# Point mutations in a minibinder against a mannitol-specific enzyme IIA component

The starting design is a 63-residue minibinder that lays two helices against its target, the mannitol-specific phosphotransferase enzyme IIA component from Bacilli.

Target sequence: MELKQTDIKLNQTFADKEAAIRFAGELLVEQGYVQTAYIEKMIERDALTSTFIGNQVAIPHGTEGSNELINESGIVIIQVPEGVDFDGNEVKVVIGIAGADGEHLDVLSNIAIVCSEEENVAEIIHAKSAQAVIDLFEGSDL

Starting binder sequence: NNSSKLSEKEKRELLYLMATPVARLAIEIRKEAKKNGKHLSKEEAKELFREIYEIFKEFIESQ

A model of the two together, with the target as the first chain:
């Protein structure tokens, strides 16, 4: 899976987590990874249990049954320097995930490994270009 | 005595949901190891994620 500059949006601000999740979903649609209906599945999924994974990172994605809505696996990365609340946790990096059937676990785990180092998350939060974010993920074998 | 069982659909849904908390746990374990001077490599951390997930998978599938 190859991360593109157009998968990345810098310096975004959101009023709440639903706005952030919908923005991530709209970008996944724009990039061709998912159909529009996937956005509501992302909202449904986060409502079951939070998609916050620690280190100021959330990973919104669809429900188990939303595979038909995924055209191909992909991620989008959204920098939120001022933060947005995810269920009492401050999030500054929102990563929208479309994992086709059989790839969900691998995509999620690769993102978690990159974001497990606080230094990596800080680099995303302070990145001035999409290429800087791409370079970070290339070192992780994403 | 187990008076209720999970359907195959319920098992799939739970396993799908568990990927997120398993990722969070793997992250916390890697952070704690670092605090104690042990740096897990990227490959070691990915294997840790897989091992934790497999434990939950075996448990859920036995229900």
């Amino acid at each position: 899976m190859e991360l593109k500059q157009t998968d990345i949006k810098l310096n975004q601000t959101f009023a709440d987590k639903e706005a952030a999740i919908r923005f991530a979903g709209e970008l996944l649609v724009e990039q061709g990874y998912v159909q529009t209906a996937y956005i509501e599945k992302m909202i449904e999924r986060d409502a079951l249990t939070s998609t916050f994974i620690g280190n100021q990172v959330a990973i919104p994605h669809g429900t188990e049954g939303s595979n038909e809505l995924i055209n191909e696996s992909g991620i989008v990365i959204i920098q939120v320097p001022e933060g947005v609340d995810f269920d009492g946790n401050e999030v500054k990096v929102v990563i929208g995930i479309a994992g086709a059937d059989g790839e969900h676990l691998d995509v999620l785990s690769n993102i978690a490994i990159v974001c497990s180092e606080e230094e990596n998350v800080a680099e995303i939060i302070h990145a001035k270009s999409a290429q800087a974010v791409i370079d970070l993920f290339e070192g992780s074998d994403l | 005595n187990n008076s209720s069982k999970l359907s195959e659909k319920e098992k799939r849904e739970l396993l799908y949901l568990m990927a997120t908390p398993v990722a969070r746990l793997a992250i916390e374990i890697r952070k704690e190891a670092k605090k104690n001077g042990k740096h897990l490599s990227k490959e070691e951390a990915k294997e840790l994620f897989r091992e934790i997930y497999e434990i939950f998978k075996e448990f859920i599938e036995s229900q």

Helix 1 supplies most of the contacting residues. Binder Arg12 forms a salt bridge with target Glu64, and binder Tyr16 rests against target Thr63, Glu64 and His104. Further along, binder Leu17, Ala19, Thr20, Arg24 and Ile27 cover a surface that includes target Arg45, Leu48, Phe52, Ile53 and Leu108. Binder Arg30, Lys31 and Lys34 then pair with an acidic stretch of the target, Glu117 to Glu119.

On helix 2, binder Lys42 and Lys46 meet target Ile113, while binder Phe49 and Tyr53 lie against Leu105 on the same target helix.

All structures and binding changes described here are computational predictions, not experimental observations. Each mutant adds one mutation to the running best, initially the starting design, and is compared with it.

## Arg50→Leu

On assessment, the Arg50→Leu mutant is predicted to outperform the starting design. Arg50, on binder helix 2, has no stable contact with the target, whereas leucine grazes target Leu105. Binder Lys46 also gains a salt bridge to target Asp106. The benefit may come from extending the nonpolar surface around Leu105, from the new charge pair, or from both. Leu50 is carried forward.

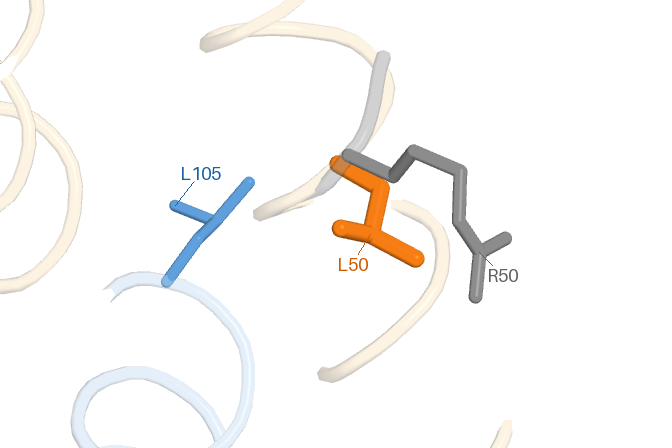
Binder Arg50→Leu beside target Leu105, with the old side chain in gray, the new one in orange and the target residue in blue. Only one of the repeated predictions is pictured each time, with dashes for its possible hydrogen bonds; only those that persist from model to model count as bonds in the text.

## Ile27→Val

The expectation is that Ile27→Val leaves binding essentially unchanged. On helix 1, isoleucine touches target Ile53, Ala112 and Ser116. Valine, one carbon smaller, keeps the latter two but no longer reaches Ile53, which suggests that this particular contact contributes little. The running best keeps Ile27.

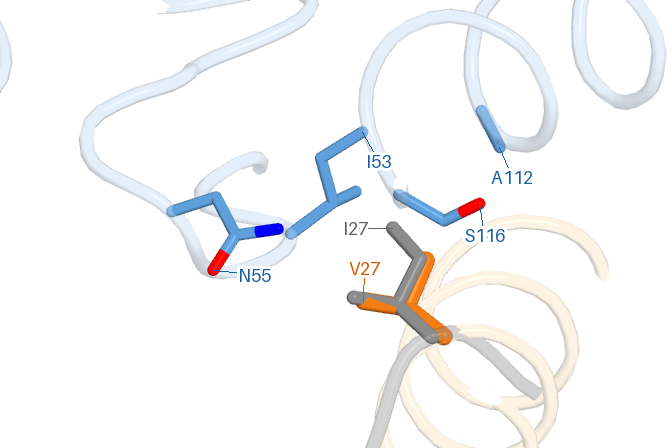
Binder Ile27→Val with target Ile53, Asn55, Ala112 and Ser116.

## Glu13→Val

Computed against the running best, Glu13→Val is negative for binding. The mutation removes a helix 1 carboxylate from the vicinity of target Glu64 and sets valine against that residue, while binder Tyr16 gains a hydrogen bond to the backbone of target Gly62. These changes look favorable and do not explain the result. One possibility is that β-branched valine supports this part of the helix less well than glutamate. Glu13 stays.

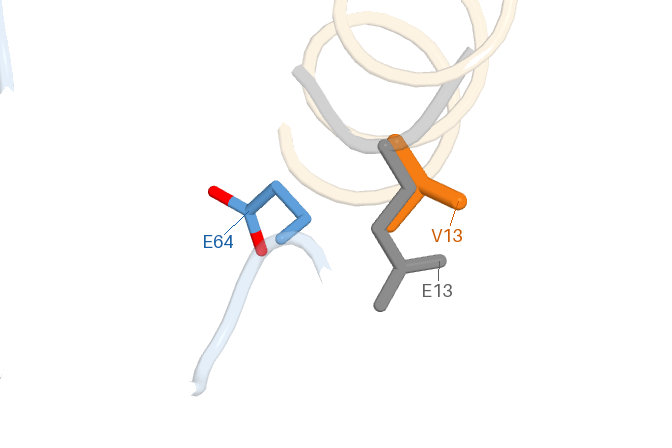
Binder Glu13→Val beside target Glu64.

## Tyr53→Pro

Swapped into the running best, Tyr53→Pro is predicted to impair binding severely. Tyrosine on helix 2 leans against target Leu105; with proline, the binder cannot be placed reliably on the target. Proline removes the aromatic ring and lacks the backbone amide hydrogen used in helical hydrogen bonding, so both lost packing and a distorted helix are plausible causes. The mutation is discarded.

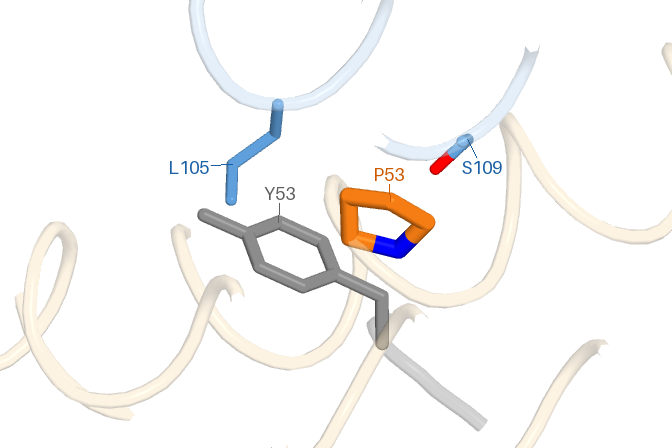
Binder Tyr53→Pro with target Leu105 and Ser109.

## Leu17→Tyr

The main point about Leu17→Tyr is that it leaves the modelled interaction about as strong as before. Leucine on helix 1 contacts target Arg45 and Leu48. Tyrosine preserves these contacts, extends to target Thr63 and Glu64, and hydrogen-bonds to the Glu64 backbone. Binder Tyr16 also bonds to the backbone of target Gly62. The new hydrogen bonds may only repay the cost of displacing water from the polar groups involved. Leu17 is retained.

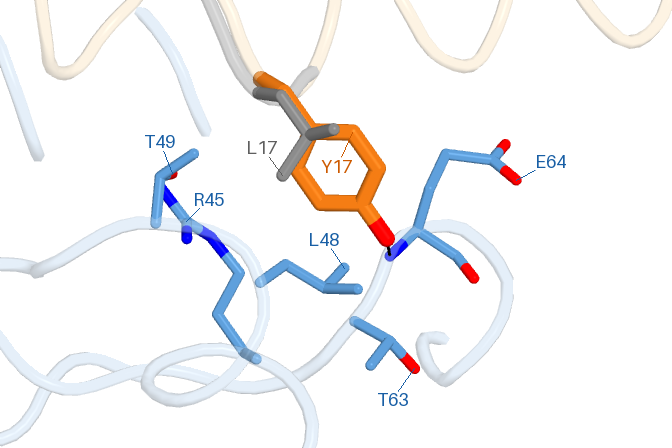
Binder Leu17→Tyr among target Arg45, Leu48, Thr49, Thr63 and Glu64.

## Tyr16→Gly

With Tyr16→Gly, affinity for the target is expected to fall sharply. This helix 1 tyrosine sits against target Thr63, Glu64 and His104 and hydrogen-bonds to the histidine, spanning a target loop and a target helix. The glycine mutant yields no trustworthy bound arrangement. Removing the side chain probably takes away an anchor, and the flexibility of glycine may also loosen the helix. Tyr16 stays.

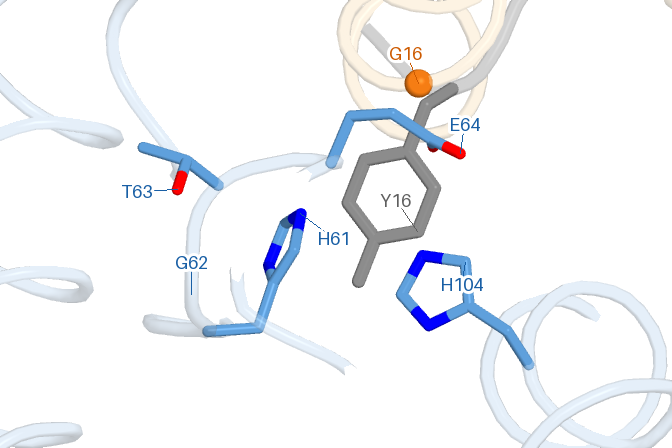
Binder Tyr16→Gly with target His61, Gly62, Thr63, Glu64 and His104.

## Tyr53→Ile

When assessed, the Tyr53→Ile mutant falls far below the running best in predicted binding. Tyrosine contacts target Leu105, but with isoleucine the position of the binder is too uncertain to assign contacts. Isoleucine is hydrophobic and compatible with a helix, so helix breaking cannot account for both substitutions at this site. The shared loss of tyrosine's reach and flat ring is the likelier cause. Tyr53 is retained.

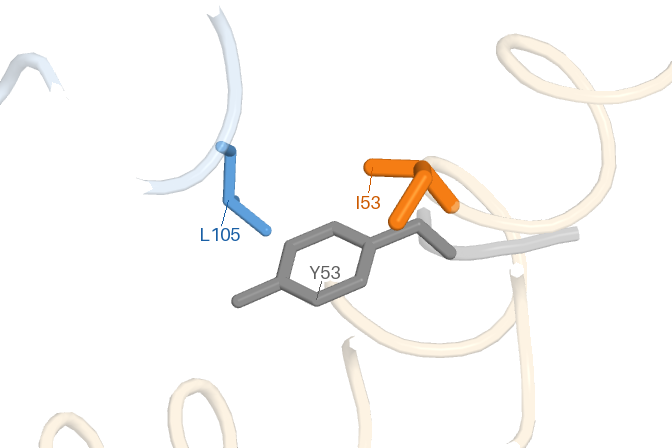
Binder Tyr53→Ile beside target Leu105.

## Lys42→Phe

The prediction is that Lys42→Phe strengthens binding. Lysine on helix 2 touches target Ile113 and forms a salt bridge with target Asp141. Phenylalanine gives up the bridge and lies against both Ile113 and Asn110 of the target. Elsewhere, binder Glu43 comes near the like-charged Asp141, and binder Phe49 loses contact with target Leu108. Covering the target helix with a rigid, nonpolar ring apparently outweighs these costs, perhaps because salt bridges open to water are often weak. Phe42 is carried forward.

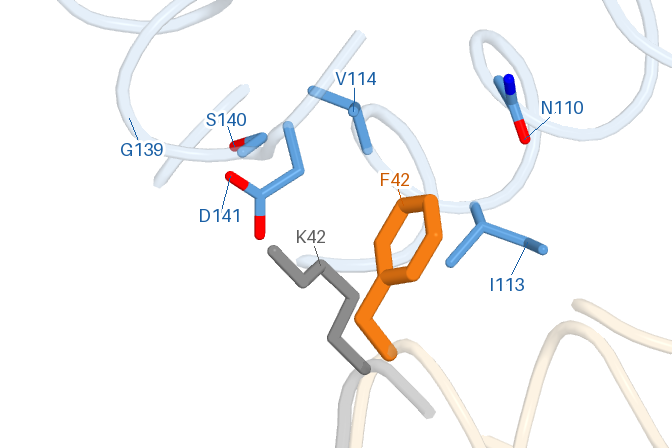
Binder Lys42→Phe with nearby target residues, including Asn110, Ile113, Val114 and Asp141.

## Ala45→Met

Relative to the running best, the computed effect of Ala45→Met is positive for binding. Both side chains contact target Ile113 from helix 2, but the longer, flexible methionine may fill the space beside it more completely.

Other contacts shift as well. Binder Phe49 regains target Leu108, and binder Arg30 now rests on target Ser116 in place of Glu117. Binder Ile27 loses target Ala112, and binder Lys31 loses its salt bridge to target Glu118. The gain therefore cannot be assigned to a single contact. Met45 joins the running best.

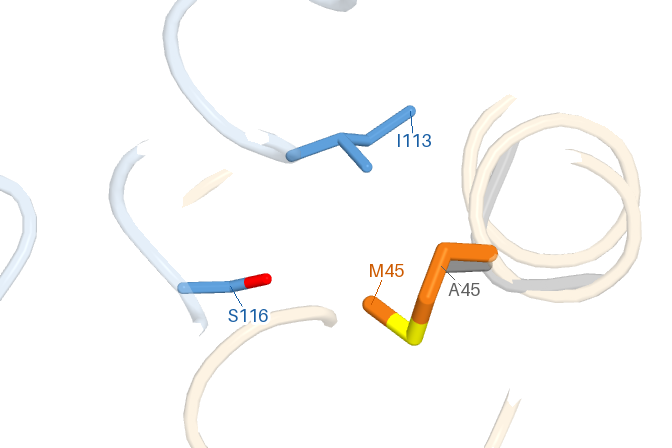
Binder Ala45→Met with target Ile113 and Ser116.

## Ser3→Asn

Introduced into the running best, Ser3→Asn does not appreciably alter predicted binding. The position lies in a loop near the binder's N terminus, and neither residue engages the target in a lasting way. A neutral result is reasonable for an exchange of small polar side chains away from the interface. Ser3 stays.

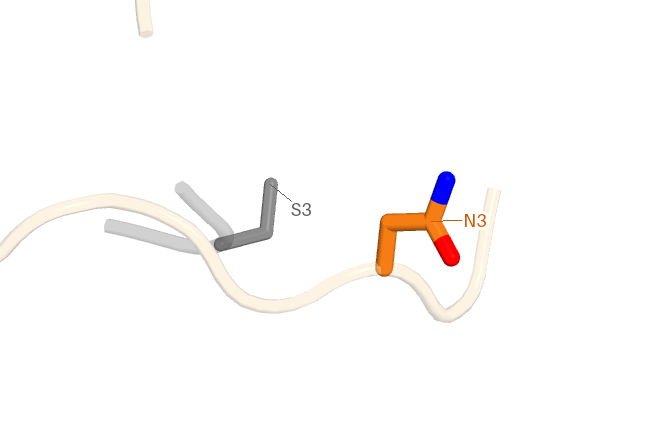
Binder Ser3→Asn, with the old binder laid onto the new pose and no target residue close enough to draw.

## Ala26→Val

The central finding for Ala26→Val is that it strengthens the predicted interaction. Neither residue at this helix 1 position makes a persistent target contact, and binder Arg30 loses its hydrogen bond to the backbone of target Ile113. The contacts thus offer no explanation. Valine might improve packing within the binder and steady its helices, but this is conjecture. Val26 is carried forward.

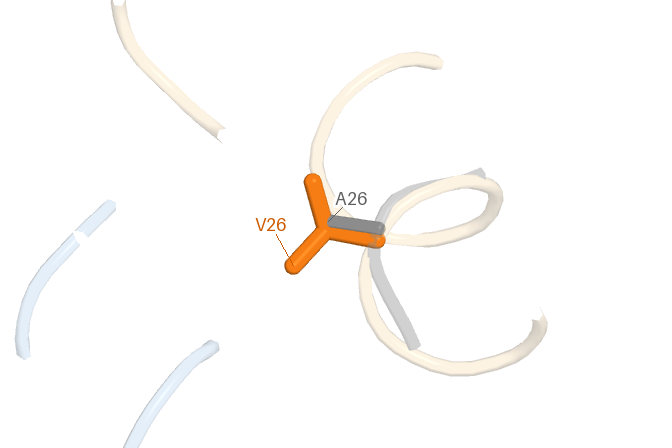
Binder Ala26→Val, with no target residue near enough to show.

## Ala19→Gln

With Ala19→Gln, affinity is expected to stay about where it is. Alanine on helix 1 touches target Leu108. Glutamine keeps that contact, reaches target Leu105 and hydrogen-bonds to target His104. Binder Tyr16 also settles against target His61 and Gly62, bonding to the backbone of the latter. The cost of partly burying a polar amide beside leucines may cancel these additions. Ala19 is retained.

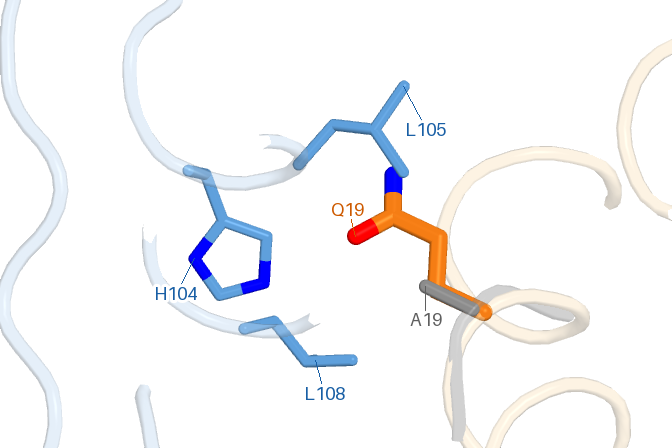
Binder Ala19→Gln with target His104, Leu105 and Leu108.

## Lys31→Arg

On assessment, the Lys31→Arg mutant is predicted to perform like the running best. Both residues hydrogen-bond from helix 1 to target Asn55, and arginine also restores the salt bridge to target Glu118. The bridge seems to add little when a positive charge is already nearby. Lys31 stays.

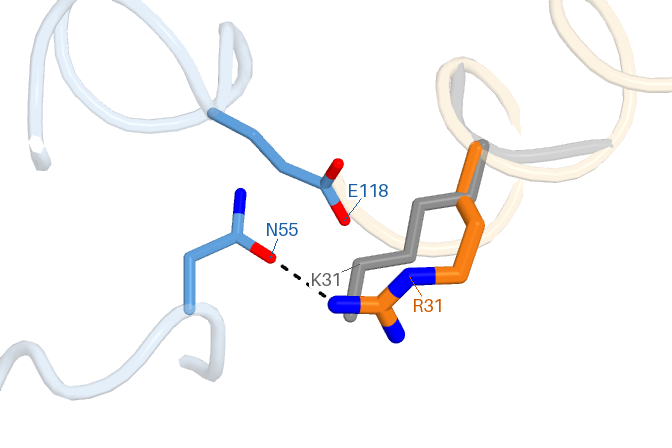
Binder Lys31→Arg with target Asn55 and Glu118.

## Ile27→Val in the updated background

Ile27→Val, now made alongside Val26, Phe42 and Met45, is expected to leave binding much the same. In this background, isoleucine contacts target Ile53 and Ser116, and valine keeps only Ser116. The agreement between the two backgrounds supports the inference that position 27 does not need to reach Ile53. Ile27 is again retained.

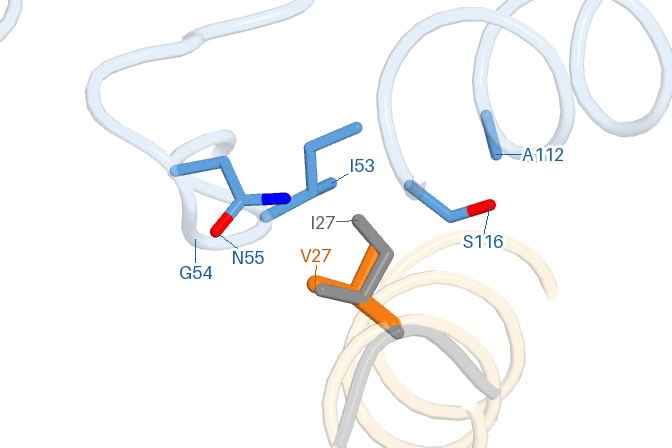
Binder Ile27→Val among target Ile53, Gly54, Asn55, Ala112 and Ser116.

## Arg24→Lys

Computed against the running best, Arg24→Lys is flat for binding. Either side chain extends from helix 1 to lie along Phe52 and Ile53 in a target loop. This contact probably relies on the long aliphatic stem that the two residues share more than on arginine's guanidinium group. Arg24 stays.

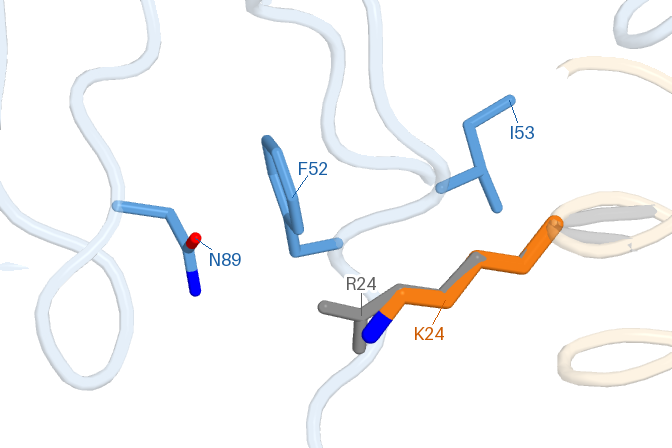
Binder Arg24→Lys with target Phe52, Ile53 and Asn89.

## Glu58→Asp

Placed in the running best, Glu58→Asp makes no clear difference to modelled binding. Neither residue at this site, late in helix 2, holds a contact with the target. Shortening the side chain while preserving its charge presumably leaves the interface undisturbed. Glu58 is retained.

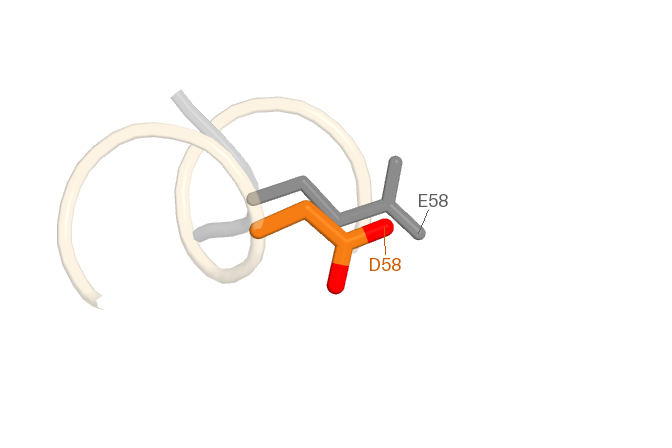
Binder Glu58→Asp, with no target residue within drawing range.

## Lys31→Glu

The main point about Lys31→Glu is that it weakens the predicted interaction. The hydrogen bond to target Asn55 disappears, and the new carboxylate lies close to target Glu118. Binder Glu13 is no longer near target Glu64, but any relief there is insufficient. Since lysine and arginine perform alike at position 31, the penalty plausibly reflects charge repulsion, the lost hydrogen bond, or both. Lys31 stays.

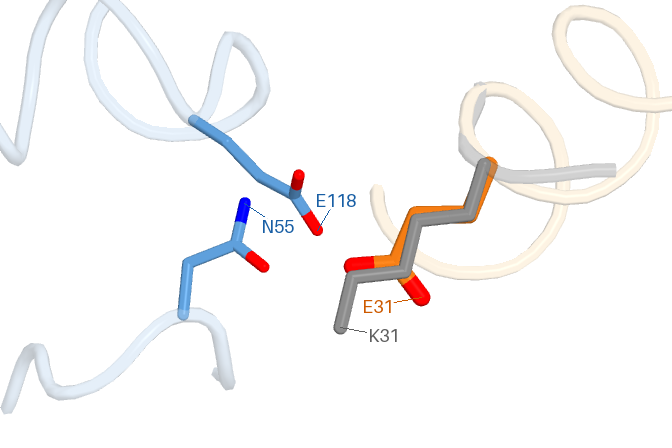
Binder Lys31→Glu with target Asn55 and Glu118.

## Ile52→Leu

With Ile52→Leu, predicted affinity holds roughly steady. Although this helix 2 position adjoins binder Tyr53, neither isomer makes a sustained target contact. Their matching size and similar hydrophobicity probably let them serve the same role within the binder. Ile52 is retained.

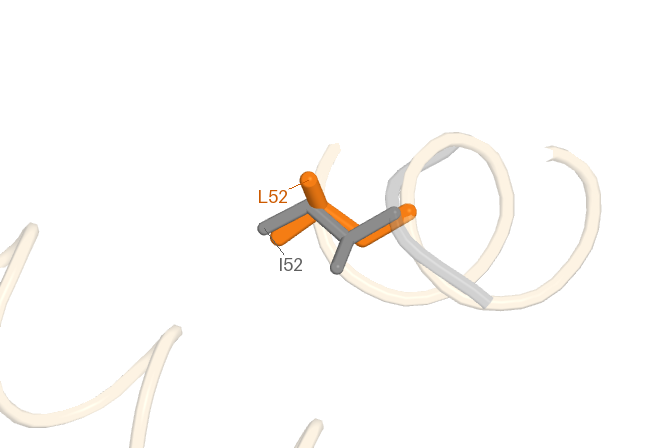
Binder Ile52→Leu, with no target residue close enough to draw.

## Met18→Ala

When assessed, the Met18→Ala mutant roughly matches the running best in predicted binding. Its helix 1 neighbors Leu17 and Ala19 both touch the target, but position 18 does not do so consistently with either residue. The methionine side chain therefore appears dispensable for binding. The mutation is not carried forward.

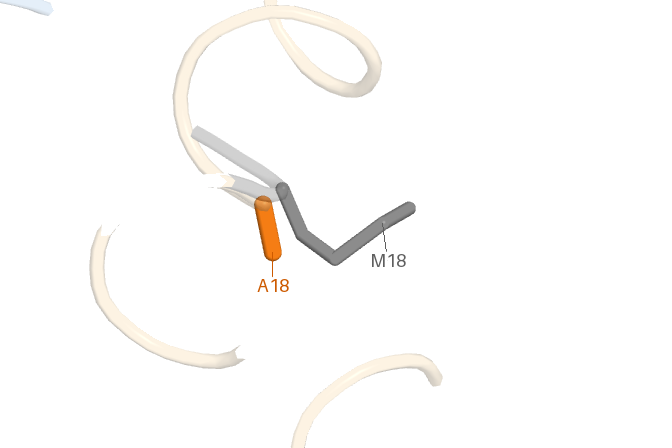
Binder Met18→Ala, with no target residue near enough to show.

## Ala26→Val, Lys42→Phe, Ala45→Met and Arg50→Leu combined

The best design overall carries these four mutations. It is predicted to bind far better than the starting design, and its interface is modelled with confidence.

Final binder sequence: NNSSKLSEKEKRELLYLMATPVARLVIEIRKEAKKNGKHLSFEEMKELFLEIYEIFKEFIESQ

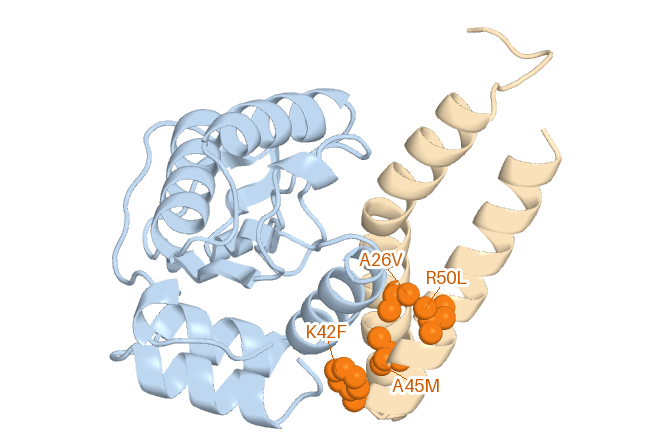
The final complex, with the target in pale blue, the binder in pale orange and side chains that differ from the start as orange spheres.

## What the predictions favor against this target

The predictions favor keeping two binder tyrosines: Tyr16, against target Thr63, Glu64 and His104, and Tyr53, against target Leu105. Glycine at position 16, and proline or isoleucine at position 53, produce the largest predicted losses. Other aromatic residues are untested at both sites.

Most of the predicted gains come from hydrophobic side chains on helix 2, facing the target helix that carries Leu105 and Ile113. Binder Phe42 and Met45 flank Ile113, while binder Phe49 covers target Leu105, Leu108 and Ser109. Among them, binder Lys46 supplies a salt bridge to target Asp106 and hydrogen bonds to target Ser109 and Asn110. Binder Leu50 and Val26 are also favored, although neither holds a steady target contact in the final complex, so their effects may be indirect.

On helix 1, the favored design presents basic residues at positions 30, 31 and 34 toward the target's Glu117 to Glu119 stretch. Position 31 accepts lysine or arginine, but glutamate is disfavored. Position 24 likewise accepts either long basic residue, and position 27 either isoleucine or valine. Valine is best avoided at position 13, even though it removes a like-charge pairing. Extra hydrogen bonds from positions 17 and 19 bring no clear predicted benefit. Overall, the predictions favor a binder that keeps both tyrosines, covers the target helix with substantial nonpolar side chains and avoids negative charge opposite target Glu118.